# How a two-helix minibinder meets a PadR N-terminal domain: the interface, change by change

The target is the N-terminal domain of a PadR-type transcription regulator from a Candidatus Bathyarchaeota archaeon. PadR proteins are a family of bacterial and archaeal regulators that bind DNA.

Target sequence: MRIKYRDSIVREVGERFVKAFLDVVVGLSLTGEKPVSGYSIIEHIYEVFNVLIAPSVLYPTLHSMLRRGLITKQMTSNRTGVYMLTPKGEAWLKEMVEALSNIRYSIALLTGDWEKTLKFTSIFSVLVPHNIEEETRVRHPMLTASKS

The site is mostly helical. One helix offers Arg2 through Asp23, another runs from about Trp92 to Thr111, and a short loop, Leu118 to Thr121, sits beside them. It mixes greasy side chains (Ile9, Val13, Phe17, Phe21, Ile103) with charged ones (Glu12, Arg16, Glu95, Lys119).

The binder is a 75-residue minibinder whose helix 1 and helix 2 both face this site, joined by a loop.

Starting binder sequence: DDFKDFLKKFKNFAKDLIELLRRYKGEEDSEFFKELKEDAIYLIAAYLNLARKYGIDAKKEAEKLFKELSKIFNS

The two are predicted to dock like this:
Amino acid sequence: MRIKYRDSIVREVGERFVKAFLDVVVGLSLTGEKPVSGYSIIEHIYEVFNVLIAPSVLYPTLHSMLRRGLITKQMTSNRTGVYMLTPKGEAWLKEMVEALSNIRYSIALLTGDWEKTLKFTSIFSVLVPHNIEEETRVRHPMLTASKS
Amino acid sequence: DDFKDFLKKFKNFAKDLIELLRRYKGEEDSEFFKELKEDAIYLIAAYLNLARKYGIDAKKEAEKLFKELSKIFNS
Repeated sequence: MRIKYRDSIVREVGERFVKAFLDVVVGLSLTGEKPVSGYSIIEHIYEVFNVLIAPSVLYPTLHSMLRRGLITKQMTSNRTGVYMLTPKGEAWLKEMVEALSNIRYSIALLTGDWEKTLKFTSIFSVLVPHNIEEETRVRHPMLTASKS
Repeated sequence: DDFKDFLKKFKNFAKDLIELLRRYKGEEDSEFFKELKEDAIYLIAAYLNLARKYGIDAKKEAEKLFKELSKIFNS
């Protein structure tokens, strides 16, 4: 009971974050070198955030990102649509991730307490620039750590 | 531009967080709820500082967020 409220709030914050920043979250799913299907994007979001995004929510976001020139779509031989970032999309994503890192840094500076910011940083740790993530403080995303 | 769009999304996220705090107000011990209220204050301040860093005037929006939060804070 006691832990249930804290975990519920953290989960709801994650859901609100994913929905509010869905284009950024999609962009992060596309940072690999190979194109990714819509289904794989849904799986990645579920694995990282424990949030299930319906195709009816995801595909309008993908369509918007296509119109903005942030991603491209290719069809496989199986007629499956796969997506990847354009150079414009990579630059845009880098700027969005840096802006999110600045918010996290600002919160830590104002509170003087890095541990306190971890309640909000489980999402931000996924979005922190690659080289900071390489310092291996997060073996698993904070969402998986919050489960344990 | 892209930063204005990002700040709008962040503002809406802060509004959602304040609403979550309102919903859970009567069901938490005071220590945990007090910590979340303080975090929300600093989140709004961080939003304002980030907006200023990018040359965007967010004073009125931050004041609206603080006003909404203060309704929870002063109960």

Nothing here was measured: the structures are computed, and each effect comes from comparing how favorably a structure prediction model rated the interfaces. Each design below changed the reference, meaning the best design so far. Try guessing each outcome from the old contacts before reading on.

## Helix 1 facing Glu12 and Val13

The change L20W sat in the middle of helix 1, where the binder's Leu20 lay against the target's Glu12 and Val13. Introducing L20W into the binder decreased its predicted affinity for the target, so the reference stayed as it was. The model gave no reliable placement for Trp20, so there are no new contacts to read. A likely reason is size: Trp is much bulkier than Leu.

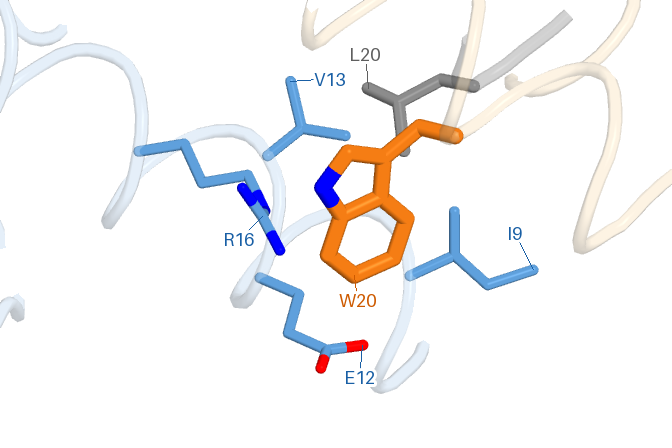
Close-up of L20W with the target's Ile9, Glu12, Val13 and Arg16; the old side chain is gray, the new one orange and the target's residues blue. These views use one predicted model apiece and draw its polar contacts as dashes; only those that persist from model to model count as bonds in the text.

The next design combined K9F, L20H and F32N. In the reference, Lys9 lay on the target's Phe21 and formed a salt bridge with Asp23, Leu20 met Glu12 and Val13, and Phe32 on helix 2 covered Arg6 and Ile9. With this triple mutant, predicted target binding diminished sharply, and the reference was kept. None of the new side chains could be placed reliably. The set gave up one charge pair and two greasy contacts, which probably hurt, but the shares can't be separated.

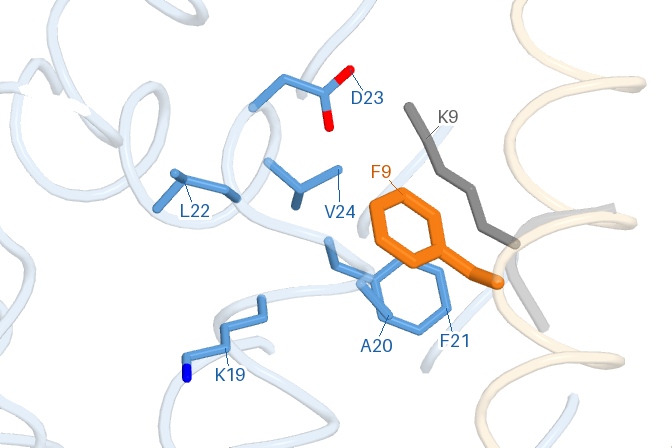
Close-up of K9F, laid onto the earlier design's pose, with the target's Lys19, Ala20, Phe21, Leu22, Asp23 and Val24.

## The connecting loop and the middle of helix 2

E27K was a change in the loop between the helices, where Glu27 rested on the target's Tyr5. Benchmarked against the reference, the E27K variant was predicted to rank about equally for binding, and it was not carried forward. Lys27 still rested on Tyr5, and the binder's Tyr42 picked up Ile107. Either charge was apparently tolerated here, perhaps because the contact with Tyr5 doesn't depend on it.

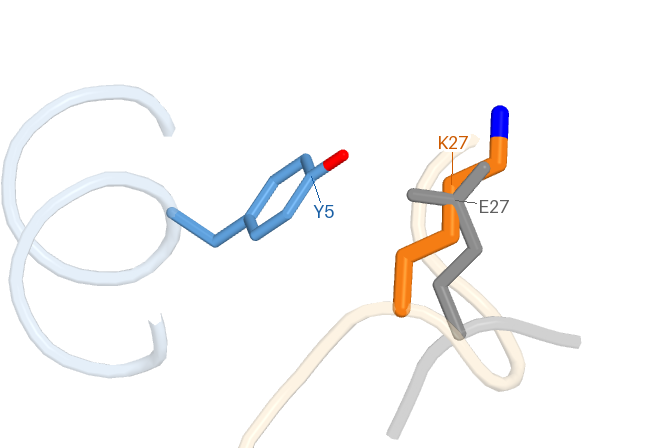
Close-up of E27K with the target's Tyr5.

Y42L fell in the middle of helix 2, where Tyr42 covered the target's Leu110 and Thr111. The Y42L substitution greatly enhanced predicted affinity for the target, and this design became the new reference. Leu42 kept both contacts and added Leu118. Nearby, the binder's Leu36 now reached Ile9, Lys119 and Phe120, while Tyr24 lost its hydrogen bond to Glu12. A plausible reading is that a smaller, fully nonpolar side chain suited the neighboring leucines better.

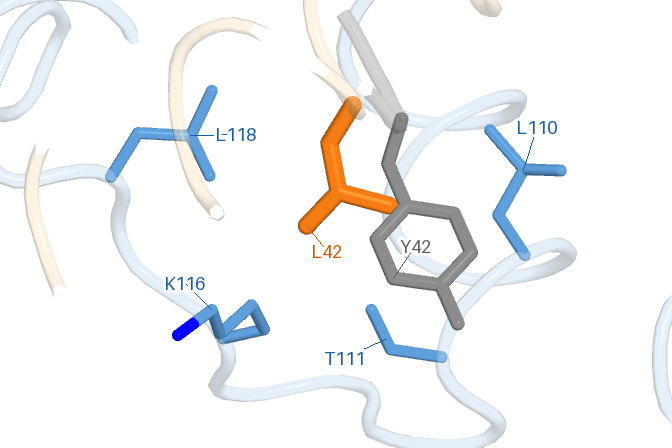
Close-up of Y42L with the target's Leu110, Thr111, Lys116 and Leu118.

## Charge pairs on helix 1, and helix 2 near Ile103

The next design carried D16V, R23D and A46M together. On helix 1, Asp16 paired with the target's Arg16 and Arg23 paired with Glu12; on helix 2, the small Ala46 made only light contact with Ile103, Ser106, Ile107 and Leu110. Bottom line on D16V, R23D and A46M: much poorer predicted binding, with the reference unchanged. The new side chains had no dependable placement. Removing one salt bridge and setting Asp near Glu12 are likely contributors, though A46M can't be ruled out.

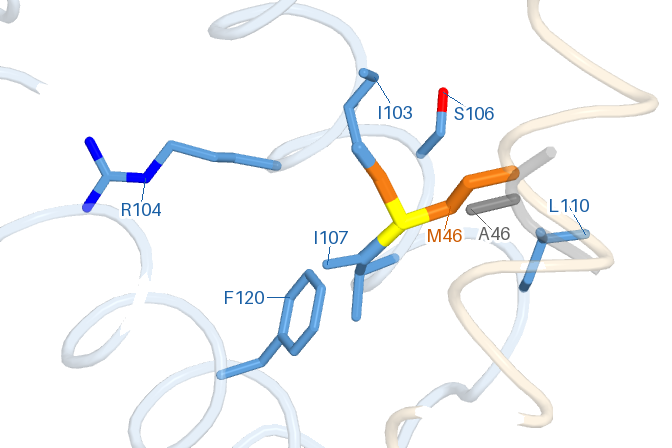
Close-up of A46M with the target's Ile103, Arg104, Ser106, Ile107, Leu110 and Phe120.

L43R was a change on helix 2, where Leu43 lightly touched the target's Thr121, with Leu118 and Phe120 nearby. L43R is expected to weaken binding severely, and the reference stood. The model didn't settle on a pose for Arg43. A charged side chain is probably a poor match for such greasy surroundings.

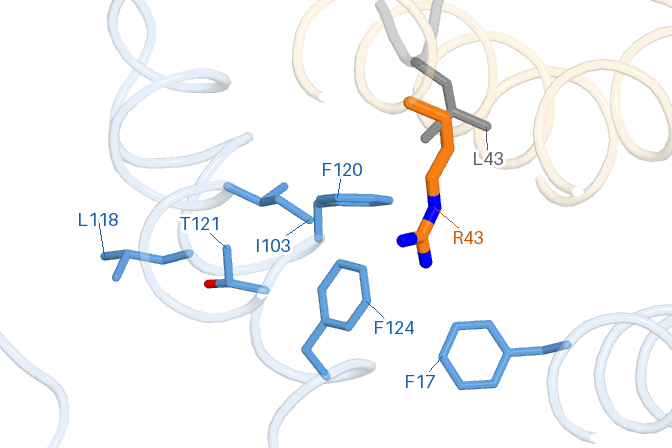
Close-up of L43R with the target's Phe17, Ile103, Leu118, Phe120, Thr121 and Phe124.

## The loop at Tyr5, and helix 2 again

E28I returned to the connecting loop, where Glu28 had no lasting contact with the target in the reference. Introducing E28I into the binder increased its predicted affinity for the target, and the change was carried forward alongside Y42L. Ile28 settled against the target's Tyr5. The binder's Tyr24 also gained contacts with Ser8 and Glu12, including a hydrogen bond to Glu12. Swapping an idle charge for a nonpolar side chain beside an aromatic ring probably helped.

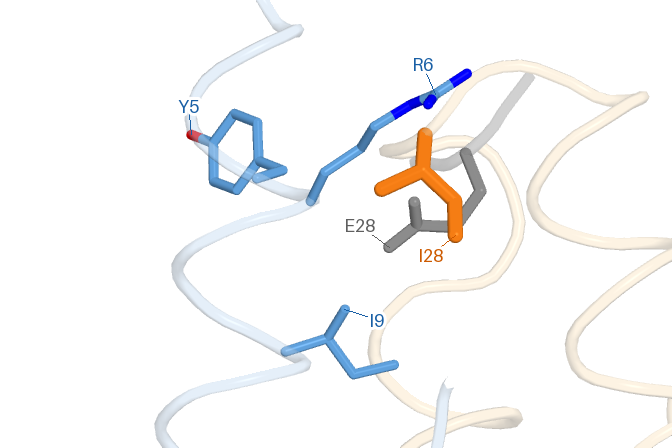
Close-up of E28I with the target's Tyr5, Arg6 and Ile9.

L50Y lay farther along helix 2, where Leu50 met the target's Ile103. With mutant L50Y, predicted target binding diminished, and the reference held. Tyr50 actually touched more, adding Ala99 and Asn102 to Ile103. Elsewhere, though, the binder's Phe3 lost Glu95 and Met96, and Leu17 lost Phe120. Perhaps the bulkier ring was accommodated at the expense of those contacts.

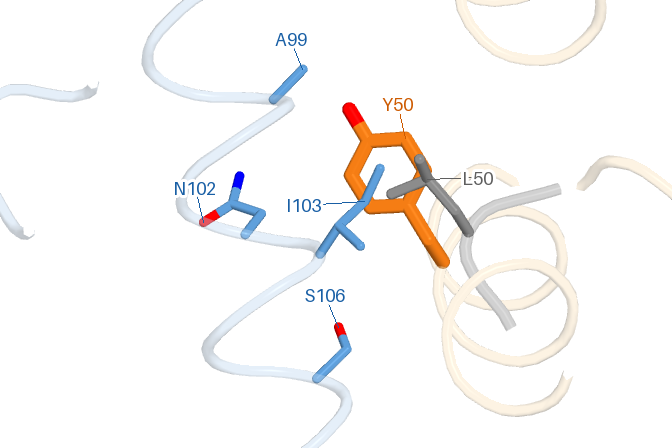
Close-up of L50Y with the target's Ala99, Asn102, Ile103 and Ser106.

L43D put the opposite charge at position 43, where Leu43 now lay firmly on the target's Leu118, Phe120 and Thr121. Benchmarked against the reference, the L43D variant was predicted to rank lower for binding, and it was dropped. The whole pose shifted. Asp43 met Ile103 and hydrogen-bonded to Ser106, while Ala46 gained Asn102 and Leu50 gained Ala99. In exchange, Phe6 lost Ile103, Leu17 lost Phe120 and Phe32 lost Lys119. As with Arg, a charge seems a poor substitute for Leu beside Leu118 and Phe120.

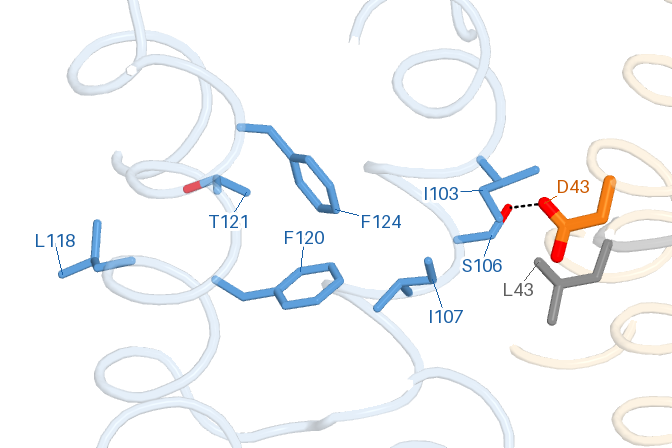
Close-up of L43D with the target's Ile103, Ser106, Ile107, Leu118, Phe120, Thr121 and Phe124.

## Helix 1 from its start to its middle

The next design joined K9R, E35A and Y54V. Lys9 lay on the target's Phe21 and paired with Asp23, Glu35 on helix 2 paired with Lys119, and Tyr54 only grazed Ala99 and Asn102. The K9R, E35A and Y54V substitutions together strongly reduced predicted affinity for the target, leaving the reference in place. Arg9 kept both old contacts and added a hydrogen bond to the backbone of Ala20, but Ala35 and Val54 held nothing steady. The pose shifted, and Leu17 lost Phe120. The lost Glu35 salt bridge may have mattered, but the design doesn't isolate it.

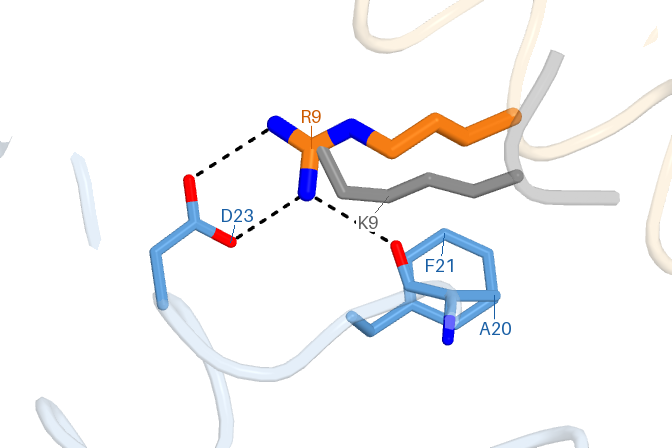
Close-up of K9R with the target's Ala20, Phe21 and Asp23.

L20D went back to the middle of helix 1, where Leu20 now touched the target's Ile9, Glu12, Val13 and Arg16. Bottom line on L20D: far poorer predicted binding, and no change of reference. Asp20 formed a salt bridge with Arg16 but lost Ile9, Glu12 and Val13. The binder's Arg23 also lost its salt bridge with Glu12, even as Glu35 gained one with Arg6. The new charge pair apparently didn't repay the lost nonpolar contact.

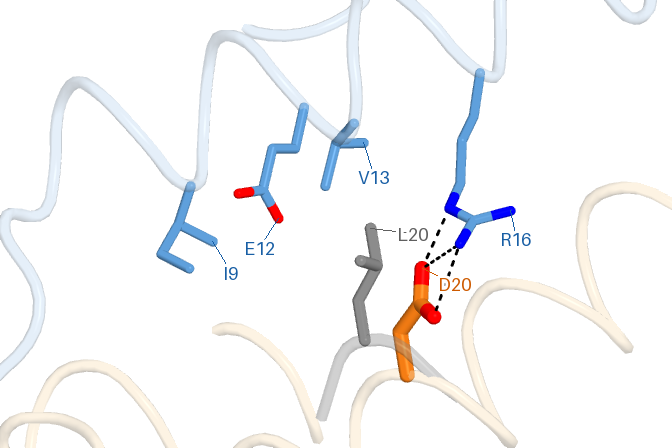
Close-up of L20D with the target's Ile9, Glu12, Val13 and Arg16.

Another triple change brought in D2Y, F6L and Y54A. Asp2, just before helix 1, lay on the target's Trp92 with its charge uncomfortably near Glu95. Phe6 covered Phe21, Met96, Ala99, Leu100 and Ile103, and Tyr54 was again a grazing contact. D2Y, F6L and Y54A together are expected to weaken binding, and the reference remained. Tyr2 spread over Trp92, Glu95 and Met96, whereas Leu6 kept only Met96 and Ala54 held nothing steady. Phe3 also lost Glu95 and Met96. The smaller side chain at position 6 is a reasonable suspect, but it was not tested alone.

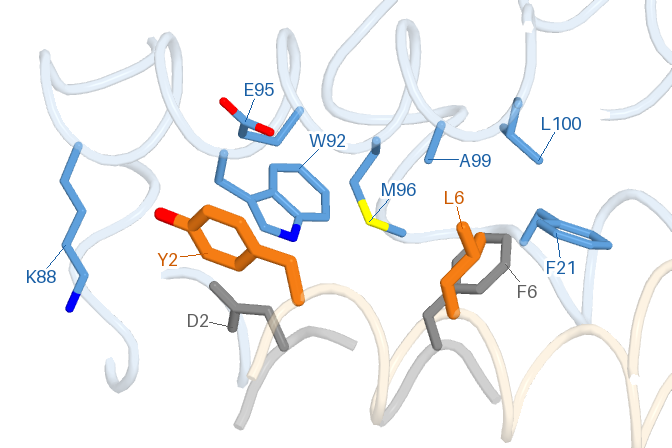
Close-up of F6L and D2Y with the target's Phe21, Lys88, Trp92, Glu95, Met96, Ala99 and Leu100.

## The start of helix 2, and the binder's N-terminus

F32N stood by itself this time, at the start of helix 2, where Phe32 lay on the target's Arg6 and Lys119. Introducing F32N into the binder sharply decreased its predicted affinity for the target, so the reference was retained. Asn32 just brushed Arg6. Asp29 lost its salt bridge with Arg6, and both Leu17 and Leu36 let go of Phe120. A small polar side chain probably can't replace the broad aromatic one here.

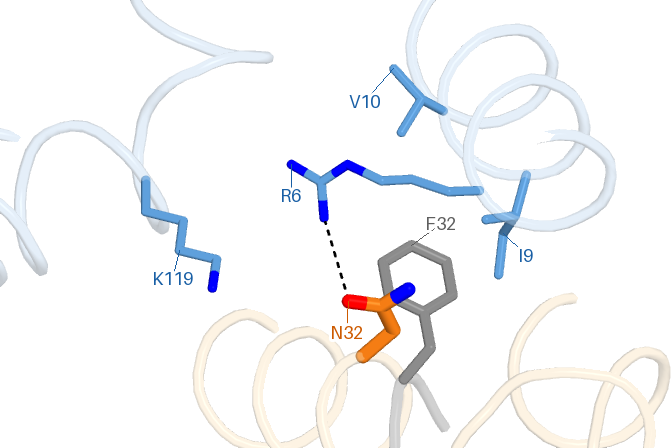
Close-up of F32N with the target's Arg6, Ile9, Val10 and Lys119.

F3Q, D16S and L50I came as a set. Phe3 touched the target's Glu95 and Met96, Asp16 paired with Arg16, and Leu50 met Ile103. With this triple mutant, predicted target binding diminished, and the reference was unchanged. Gln3 held no steady contact. Ser16 hydrogen-bonded to Arg16 but, being uncharged, formed no salt bridge, and Ile50 made only slight contact with Ile103 and Ser106. All three sites lost something, so the blame can't be assigned.

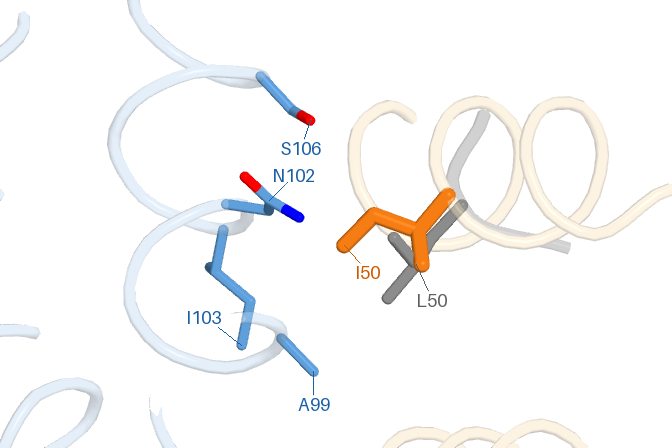
Close-up of L50I with the target's Ala99, Asn102, Ile103 and Ser106.

D1S, D2Y and D5E reworked the N-terminus. Asp1 had no steady contact, Asp2 lay on the target's Trp92 near the like-charged Glu95, and Asp5 sat near the like-charged Asp23. Benchmarked against the reference, the D1S, D2Y and D5E variant was predicted to rank higher for binding, and all three changes were carried forward with Y42L and E28I. Tyr2 covered Trp92, Glu95 and Met96, with a backbone hydrogen bond to Glu95. Glu5 gained a salt bridge with Arg68, a hydrogen bond to Trp92 and contact with Met96. Phe3 lost its contacts with Glu95 and Met96. Less negative charge near Glu95 may have helped, though the three changes weren't separated.

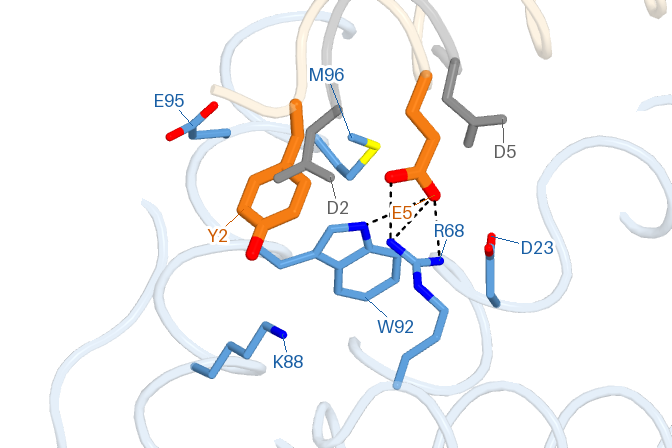
Close-up of D2Y and D5E with the target's Asp23, Arg68, Lys88, Trp92, Glu95 and Met96.

## Helix 2 over Lys119, and helix 1 at Glu12

L36D changed a helix 2 residue that covered the target's Ile9, Lys119 and Phe120. The L36D substitution strongly reduced predicted affinity for the target, and the reference stayed. Asp36 formed a salt bridge with Arg6 but lost all three old contacts, and Leu17 and Leu21 both lost Phe120. One new charge pair probably didn't make up for the missing nonpolar contact.

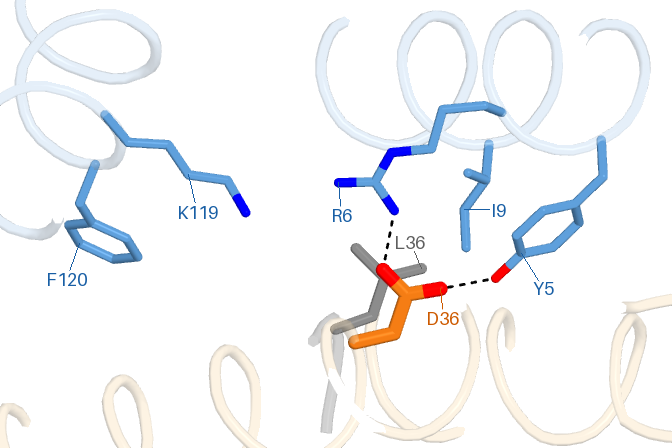
Close-up of L36D with the target's Tyr5, Arg6, Ile9, Lys119 and Phe120.

R23K kept the positive charge at position 23 on helix 1, where Arg23 paired with the target's Glu12 and sat near the like-charged Arg16. Bottom line on R23K: predicted binding about unaffected, so the reference was left alone. Lys23 kept the salt bridge with Glu12, while Leu21 lost Phe120 and Tyr24 lost its hydrogen bond to Ser8. The retained charge pair likely explains the near tie.

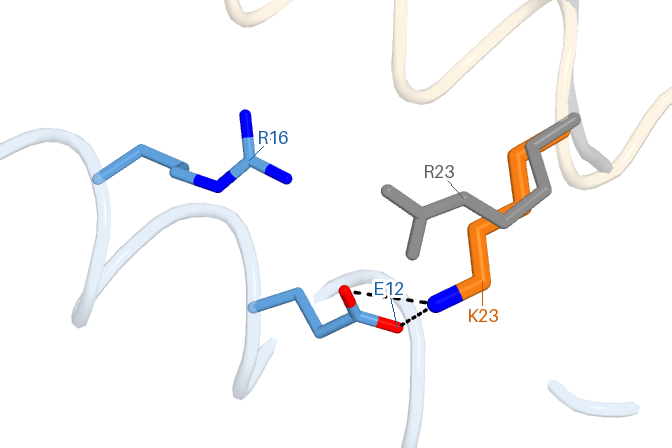
Close-up of R23K with the target's Glu12 and Arg16.

The overall best was therefore the reference carrying Y42L, E28I, D1S, D2Y and D5E, predicted to bind far better than the starting design.

Best binder sequence: SYFKEFLKKFKNFAKDLIELLRRYKGEIDSEFFKELKEDAILLIAAYLNLARKYGIDAKKEAEKLFKELSKIFNS

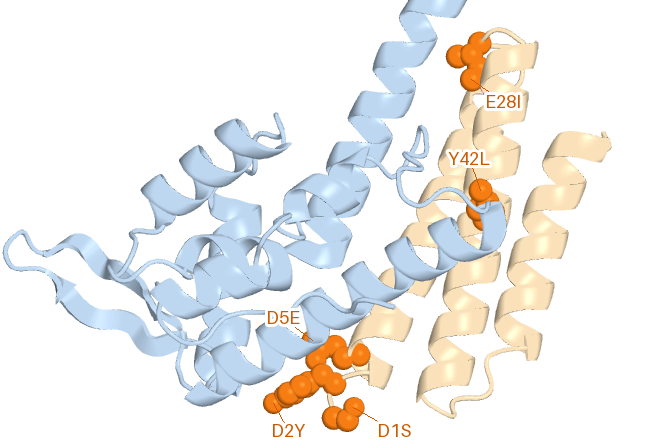
The whole final complex, with the target pale blue, the binder pale orange, and the side chains that differ from the start shown as orange spheres.

## What this target wants from a binder

The predictions favor a nonpolar core on both helices. Position 20 did best as Leu: Trp and Asp each lowered predicted binding on their own. Leu was also favored at 36 and 43, against the target's Ile9, Leu118 and Phe120, where the charged replacements tried all fared worse. At 42, Leu was strongly preferred to Tyr. Phe32 looked hard to replace with Asn. Leu50 was favored over Tyr, while Ile there was tried only in company.

Around that core, charges should answer the target's own. A positive residue at 23 suits Glu12, and Lys did about as well as Arg. Asp16 facing Arg16, Lys9 facing Asp23 and Glu35 facing Lys119 look worth keeping, but they were only changed in combinations, so that advice is softer. The same goes for Phe6 over Phe21 and Ile103.

In the loop, Ile28 beside Tyr5 was favored over Glu, while position 27 accepted either charge. At the N-terminus, Tyr2 and Glu5 appeared in a favorable set with Ser1. Tyr2 also appeared in an unfavorable set, so its own contribution remains open.

What to avoid, on these predictions, is trading a buried-looking Leu for a charge, even one that finds a partner: Asp20 and Asp36 both formed salt bridges and still fared far worse. Nor did more contact at one residue guarantee a gain, as Tyr50 showed. Whether any of these designs really binds is still unknown.